Scientist: The site on this target, ribosomal protein S18-alanine N-acetyltransferase from an Archaeoglobi archaeon, mixes greasy side chains with charges and exposed backbone. How does a 90-residue minibinder cover the first without burying the others unpaired?

The target: MMSSSIIIRRFEPMDFGEVLEIEKSSFNESNPFLFMRIYENFPEGFLVAEMNGRVVGYLIFIETCTGGRILSFAVHPSFRNRGIGSLLLAEALELMKKLGFKTAVLEVRKSNLRAQSLYRKFRFEPVGEIPKYYKDGEDAILMERVLND

The starting binder: MVEEKIEELIEEIKEFANNEEIAEEIRDEAEKVVKQYKVRLEILRKKKEAGEDPEEVEEMLEDLLEDLKSDYRFILKLRKQALEEEKEEQ

Co-folded model of the target and the binder:
Amino acid sequence: MMSSSIIIRRFEPMDFGEVLEIEKSSFNESNPFLFMRIYENFPEGFLVAEMNGRVVGYLIFIETCTGGRILSFAVHPSFRNRGIGSLLLAEALELMKKLGFKTAVLEVRKSNLRAQSLYRKFRFEPVGEIPKYYKDGEDAILMERVLND
Amino acid sequence: MVEEKIEELIEEIKEFANNEEIAEEIRDEAEKVVKQYKVRLEILRKKKEAGEDPEEVEEMLEDLLEDLKSDYRFILKLRKQALEEEKEEQ
Repeated sequence: MMSSSIIIRRFEPMDFGEVLEIEKSSFNESNPFLFMRIYENFPEGFLVAEMNGRVVGYLIFIETCTGGRILSFAVHPSFRNRGIGSLLLAEALELMKKLGFKTAVLEVRKSNLRAQSLYRKFRFEPVGEIPKYYKDGEDAILMERVLND
Repeated sequence: MVEEKIEELIEEIKEFANNEEIAEEIRDEAEKVVKQYKVRLEILRKKKEAGEDPEEVEEMLEDLLEDLKSDYRFILKLRKQALEEEKEEQ
């Protein structure tokens, strides 16, 4: 029986190796330089999901003047389909609301229909396409949600 | 015009992204900002052309400009930190 021991908490520097492992297993692009810089400048936007003492997911958002932008978001492949992504996203959006953000925005691969479906469940809507956004030439779908409605 | 200010800032960030003295990772983030804000500006232009509430669209354009400035300030901060680390390693 699966435990309900999933904890969403702030990232701490000791988590870095596990977060990088998740990033590498989830994406063709990696920018570890950026993750530590974000932590140094906006640590409250860096969340991890912990299950039984293991980091199994992360979400990073940054603030802009009027809103938040989800920069990177992944769940370890072996732990997907257990609601971890939903918990991370729900906590991030709640934090953005508490910070007074008007909107949240993100980019997602056009081919990643599962992630797009998750974002729609959390009231993100597609608002545009960005040609050749990813290094491999794939287009992104730009998605946006109003937070103070 | 706010639209012209947005275009000018996007072009400035594009020049930043082409500056080979800047670390590739930082230039990549600047390129993403350029691509994203070009699309967001286009969306608002279409709303304006469609005759949507002019005051609301103008407010959205002003918000977009301020968000763009904020993203650029973050990118500039990343570069400043990288340069400071290089000096400390000498």

Colleague: We can compare mutants, each against the best so far, the working design. All structures and binding changes here are computed, not measured.

Scientist: Which way do E25→Q, F74→I and E85→Q shift affinity?

Colleague: Downward, by prediction. In binder helix 3, I74 loses the ring's packing on target I38 and N41, and neutral Q85 gives up a salt bridge to target R37. Q25, in helix 2, only grazes the surface. Any of these could contribute.

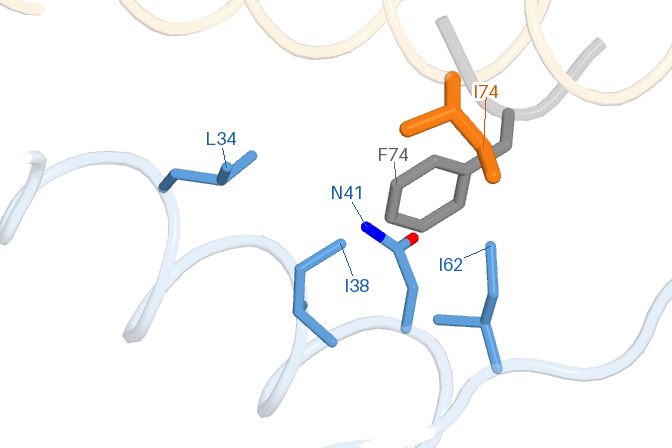
F74→I near target I38 and N41, with the old side chain gray, the new orange and the target blue. Dashes in these pictures mark polar contacts in a single prediction; the text goes by what most predictions agree on, which may be fewer bonds.

Scientist: Do K35→D and L78→V raise, lower or preserve binding?

Colleague: They are predicted to preserve it, so the working design stays. D35 loses a hydrogen bond to the backbone of target K132 but still rests on Y133. The smaller V78 keeps target R37 and adds F33, perhaps compensating.

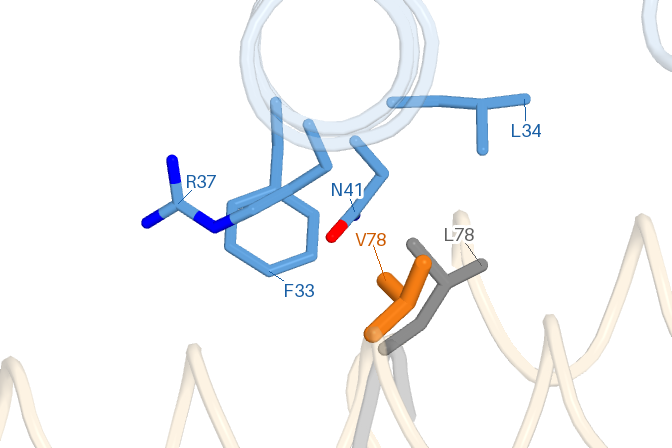
L78→V beside target F33 and R37.

Scientist: I'm considering ordering K32→R, D67→T and S70→V. Better or worse?

Colleague: Far worse, by prediction, with no reliable placement on the target. Binder D67 had hydrogen-bonded to the target's T64–T66 loop, with S70 alongside. Two branched replacements may fit that turn poorly, but the new contacts are unknown.

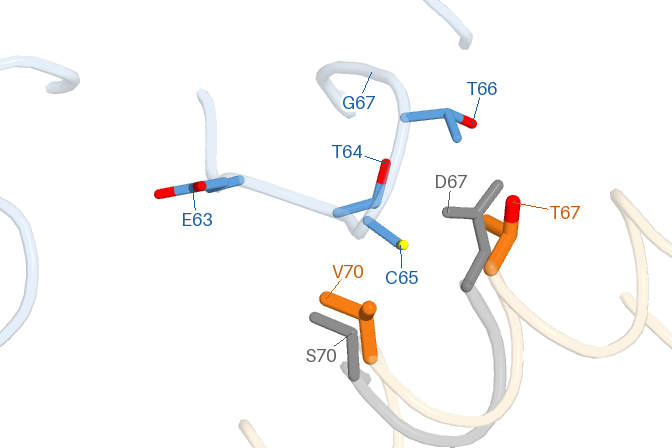
D67→T and S70→V by target T64, C65 and T66.

Scientist: Is E25→D with I43→M and E85→L worth pursuing?

Colleague: No, it is expected to bind worse. D25 gains a salt bridge to target R37 and M43 keeps target V127, but L85 loses its own bridge to R37. Nearby, binder K77 and Q81 lose hydrogen bonds to target N41. The new pairing apparently cannot offset the losses.

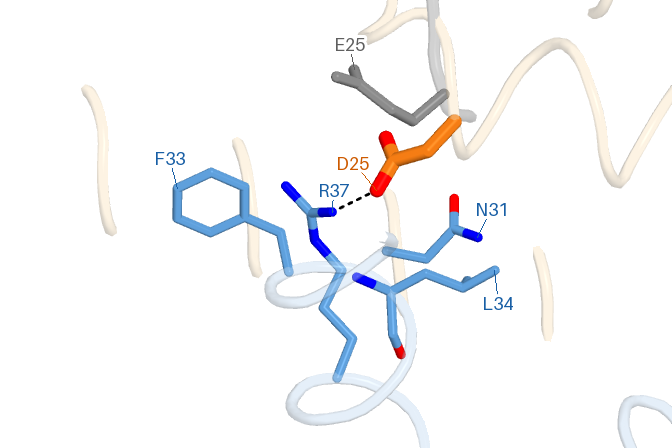
E25→D near target L34 and R37.

Scientist: Are D67→N and A82→S harmful or helpful?

Colleague: Harmful, as modelled. S82 packs on target F33, but uncharged N67 holds the target loop without T64. Binder S70 also leaves that loop, and D71 loses its salt bridge to target R69, suggesting a loosened helix 3.

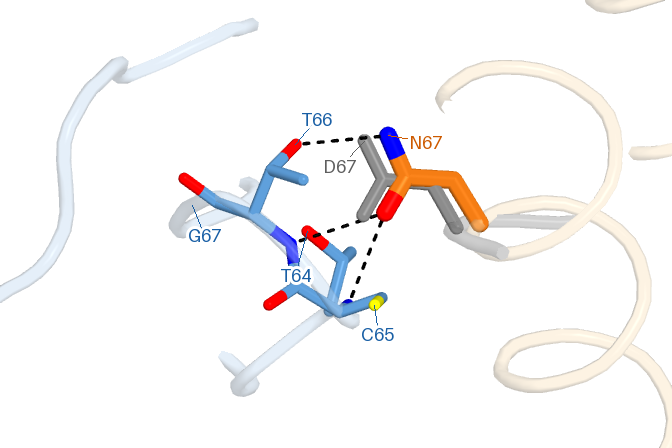
D67→N against target T64, C65 and T66.

Scientist: Would E29→V and K32→L make the binder better?

Colleague: Probably not; predicted binding is far worse. V29 packs on target L34 and L32 stays on target Y133, but lysine's salt bridge to the target's own E29 disappears. Binder D67 also sheds hydrogen bonds, so the damage may extend beyond helix 2.

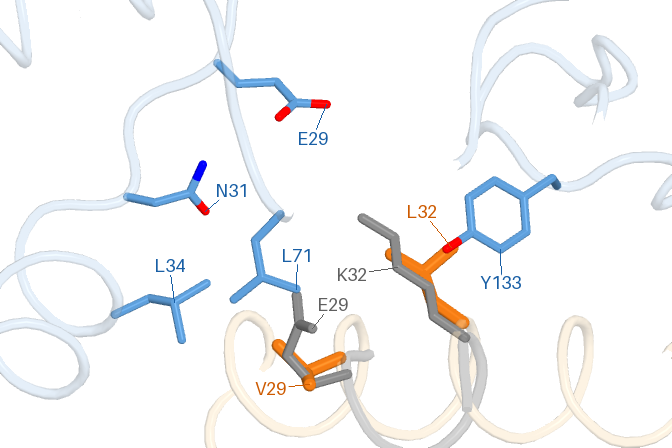
K32→L and E29→V near target E29, L34 and Y133.

Scientist: Where do Q36→F, D67→A and A82→E send affinity?

Colleague: Sharply downward in the prediction, leaving no trustworthy complex. Phenylalanine cannot make Q36's hydrogen bond to target E107, alanine lacks D67's polar tip, and E82 puts charge near target F33. Their effects cannot be separated.

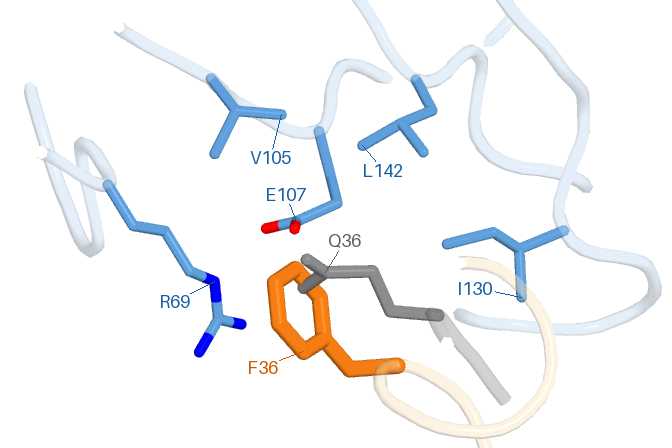
Q36→F near target E107, I130 and L142.

Scientist: Do D71→E and A82→V raise binding, lower it or leave it alone?

Colleague: They raise predicted binding, and both enter the working design. Glutamate, one carbon longer, keeps the salt bridge to target R69 and also packs on T64. Valine rests against target F33, which alanine only brushed. Both plausibly fill space.

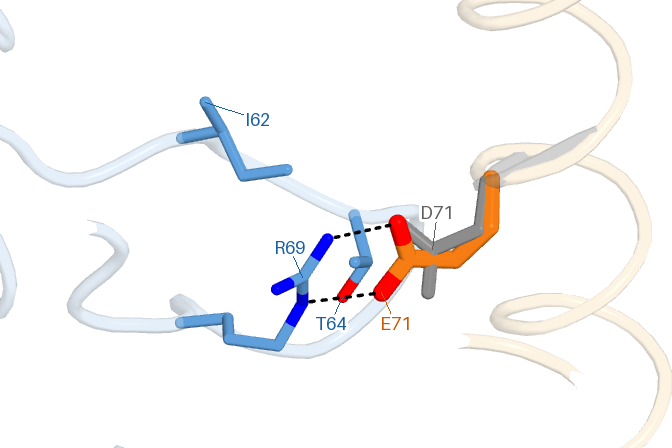
D71→E beside target T64 and R69.

Scientist: If I order K35→E, R40→N and E85→D, should I expect better or worse?

Colleague: Expect far worse binding; no dependable arrangement emerges. Binder K35 had bonded to the backbone of target K132, R40 had lain on L142, and E85 had paired with R37. Lost positive charge and reach could matter, though an acid at 35 was tolerated earlier.

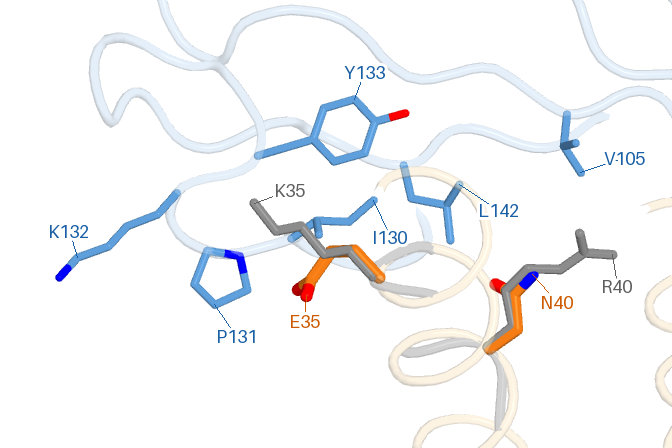
K35→E and R40→N, overlaid on the earlier design's pose, near target K132, Y133 and L142.

Scientist: Is the D28→E, K35→M and V39→Y mutant worth following up?

Colleague: No, computed binding is much weaker. E28 keeps the salt bridge to target K135, while M35 loses the bond to target K132. Y39 spreads from target I130 onto G128 and E129, but binder I43 leaves target V127. The large ring may prop the helix away.

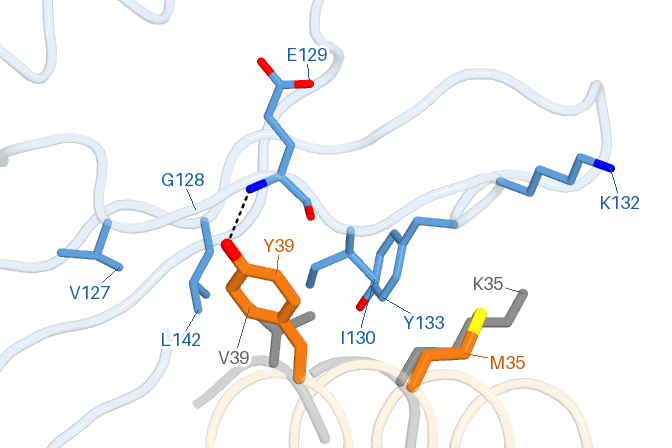
V39→Y and K35→M along target E129, I130 and Y133.

Scientist: Do I43→F and D67→N hurt or help the complex?

Colleague: Neither; they look roughly neutral in the model and aren't kept. F43 still covers target V127. This time N67 retains hydrogen bonds to target T64, C65 and T66, so the bonding pattern may matter more than the charge.

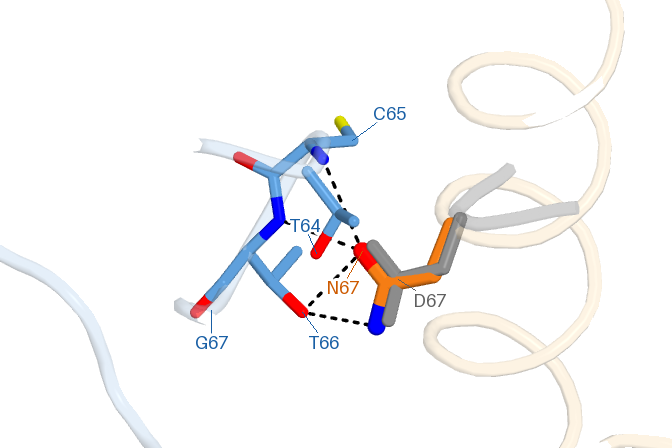
D67→N facing target T64, C65 and T66.

Scientist: Would S70→T, E71→N and E85→H improve the binder?

Colleague: Probably not; the prediction is far worse. T70 loses target C65, and N71 and H85 lose the salt bridges to target R69 and R37. Binder E59 and D63 also release target K102. Helix 3 seems to lose anchors along its length.

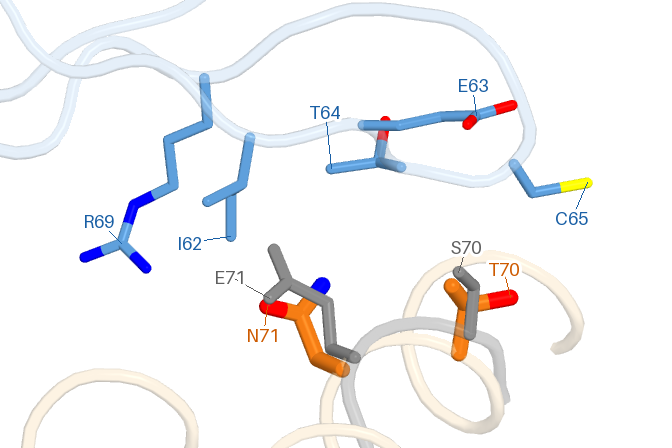
S70→T and E71→N near target T64, C65 and R69.

Scientist: How do K32→R and V82→I move affinity?

Colleague: In neither direction, by prediction, so nothing carries forward. R32 lies on target Y133 and I82 on target F33, like their predecessors. That suggests the earlier collapse involving R32 owed more to the swaps at 67 and 70.

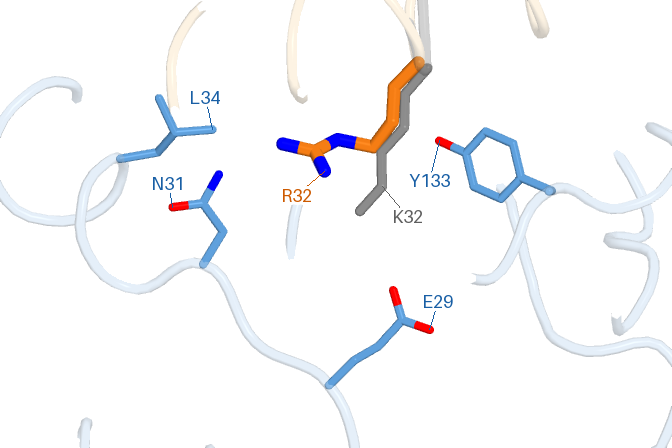
K32→R near target E29 and Y133.

Scientist: Is binding raised, lowered or preserved by Q36→H, E71→D and E85→D?

Colleague: Lowered, as computed. H36 still bonds to target E107 but trades I130 and L142 for V105. Both shortened acids keep their salt bridges, though D71 no longer touches target T64. Lost packing is a plausible cause.

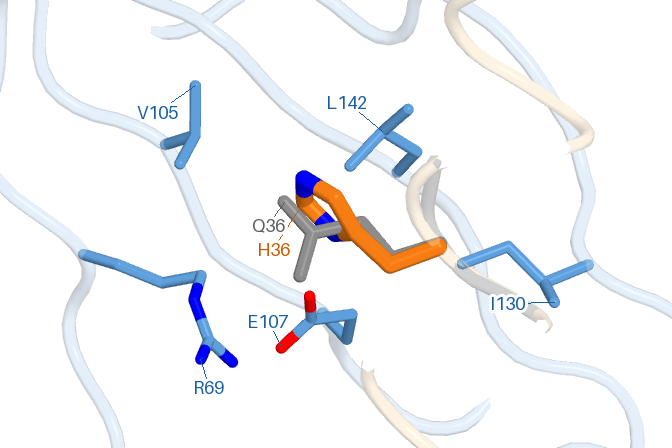
Q36→H among target V105, E107, I130 and L142.

Scientist: Suppose I order E29→F with E71→M. Better or worse than the working design?

Colleague: Neither; predicted binding is about the same, and we don't keep it. Both glutamates had paired with target R69. Now F29 packs on target L34 and L71, and M71 on target I62 and T64. Hydrophobic contact apparently makes up for the lost salt bridges.

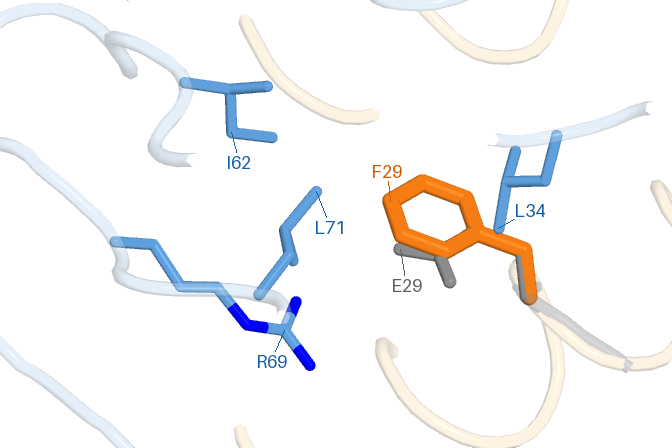
E29→F near target L34, R69 and L71.

Scientist: Is Q36→L with E66→L and F74→L worth pursuing?

Colleague: Yes, it is predicted to bind better, and all three join the working design. L36 gives up the hydrogen bond to target E107 but packs against R69, E107, I130 and L142. L66 extends from target C65 onto T66, and L74 exchanges target I38 for I62 while keeping N41. Leucine may fit these partly greasy surfaces well, though no single swap can take the credit.

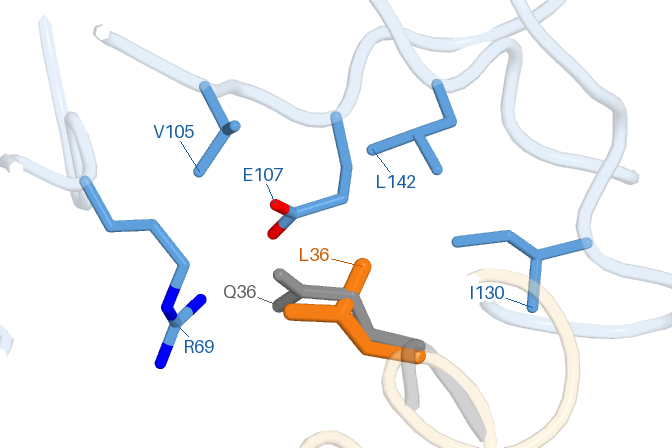
Q36→L among target R69, E107, I130 and L142.

Scientist: Are L61→F and E89→A harmful or helpful?

Colleague: Roughly neutral in the prediction, so neither is adopted. Both sit in binder helix 3 without lasting target contact, before or after, which probably explains it.

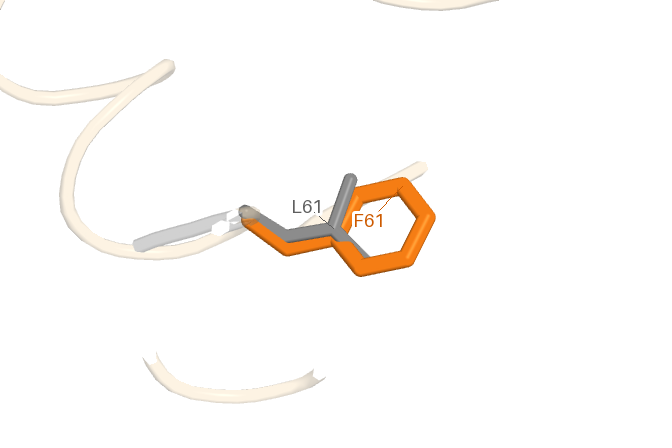
L61→F, with no target residue close enough to draw.

Scientist: Which design comes out best overall?

Colleague: The one carrying Q36→L, E66→L, D71→E, F74→L and A82→V. It has a confidently modelled interface and is predicted to bind far better than the start.

Its sequence: MVEEKIEELIEEIKEFANNEEIAEEIRDEAEKVVKLYKVRLEILRKKKEAGEDPEEVEEMLEDLLLDLKSEYRLILKLRKQVLEEEKEEQ

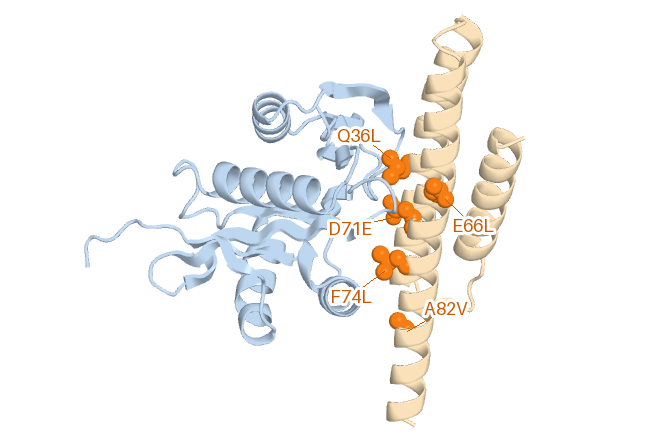
The final complex, with the target pale blue, the binder pale orange and the changed side chains as orange spheres.

Scientist: What does this target want from a binder?

Colleague: The predictions favor moderate-sized hydrophobic side chains framed by polar anchors. On binder helix 2, that means leucine at 36 and valine at 39 over target I130, a hydrophobe at 43 on V127, and a long basic residue at 32 on Y133.

On binder helix 3, they favor leucines at 66 and 74, valine or isoleucine at 82, and small serine at 70. Position 67 suits aspartate, sometimes asparagine, hydrogen-bonding to the target's T64–T66 loop. Position 71 suits a side chain long enough to reach target T64, with glutamate also pairing with R69. Binder D63 and E85 meet target K102 and R37.

They argue against stripping the hydrogen bonds at 67, shortening 71, replacing E85, or putting rings at 36 or 39. Those swaps always came with others, so each warning is an inference.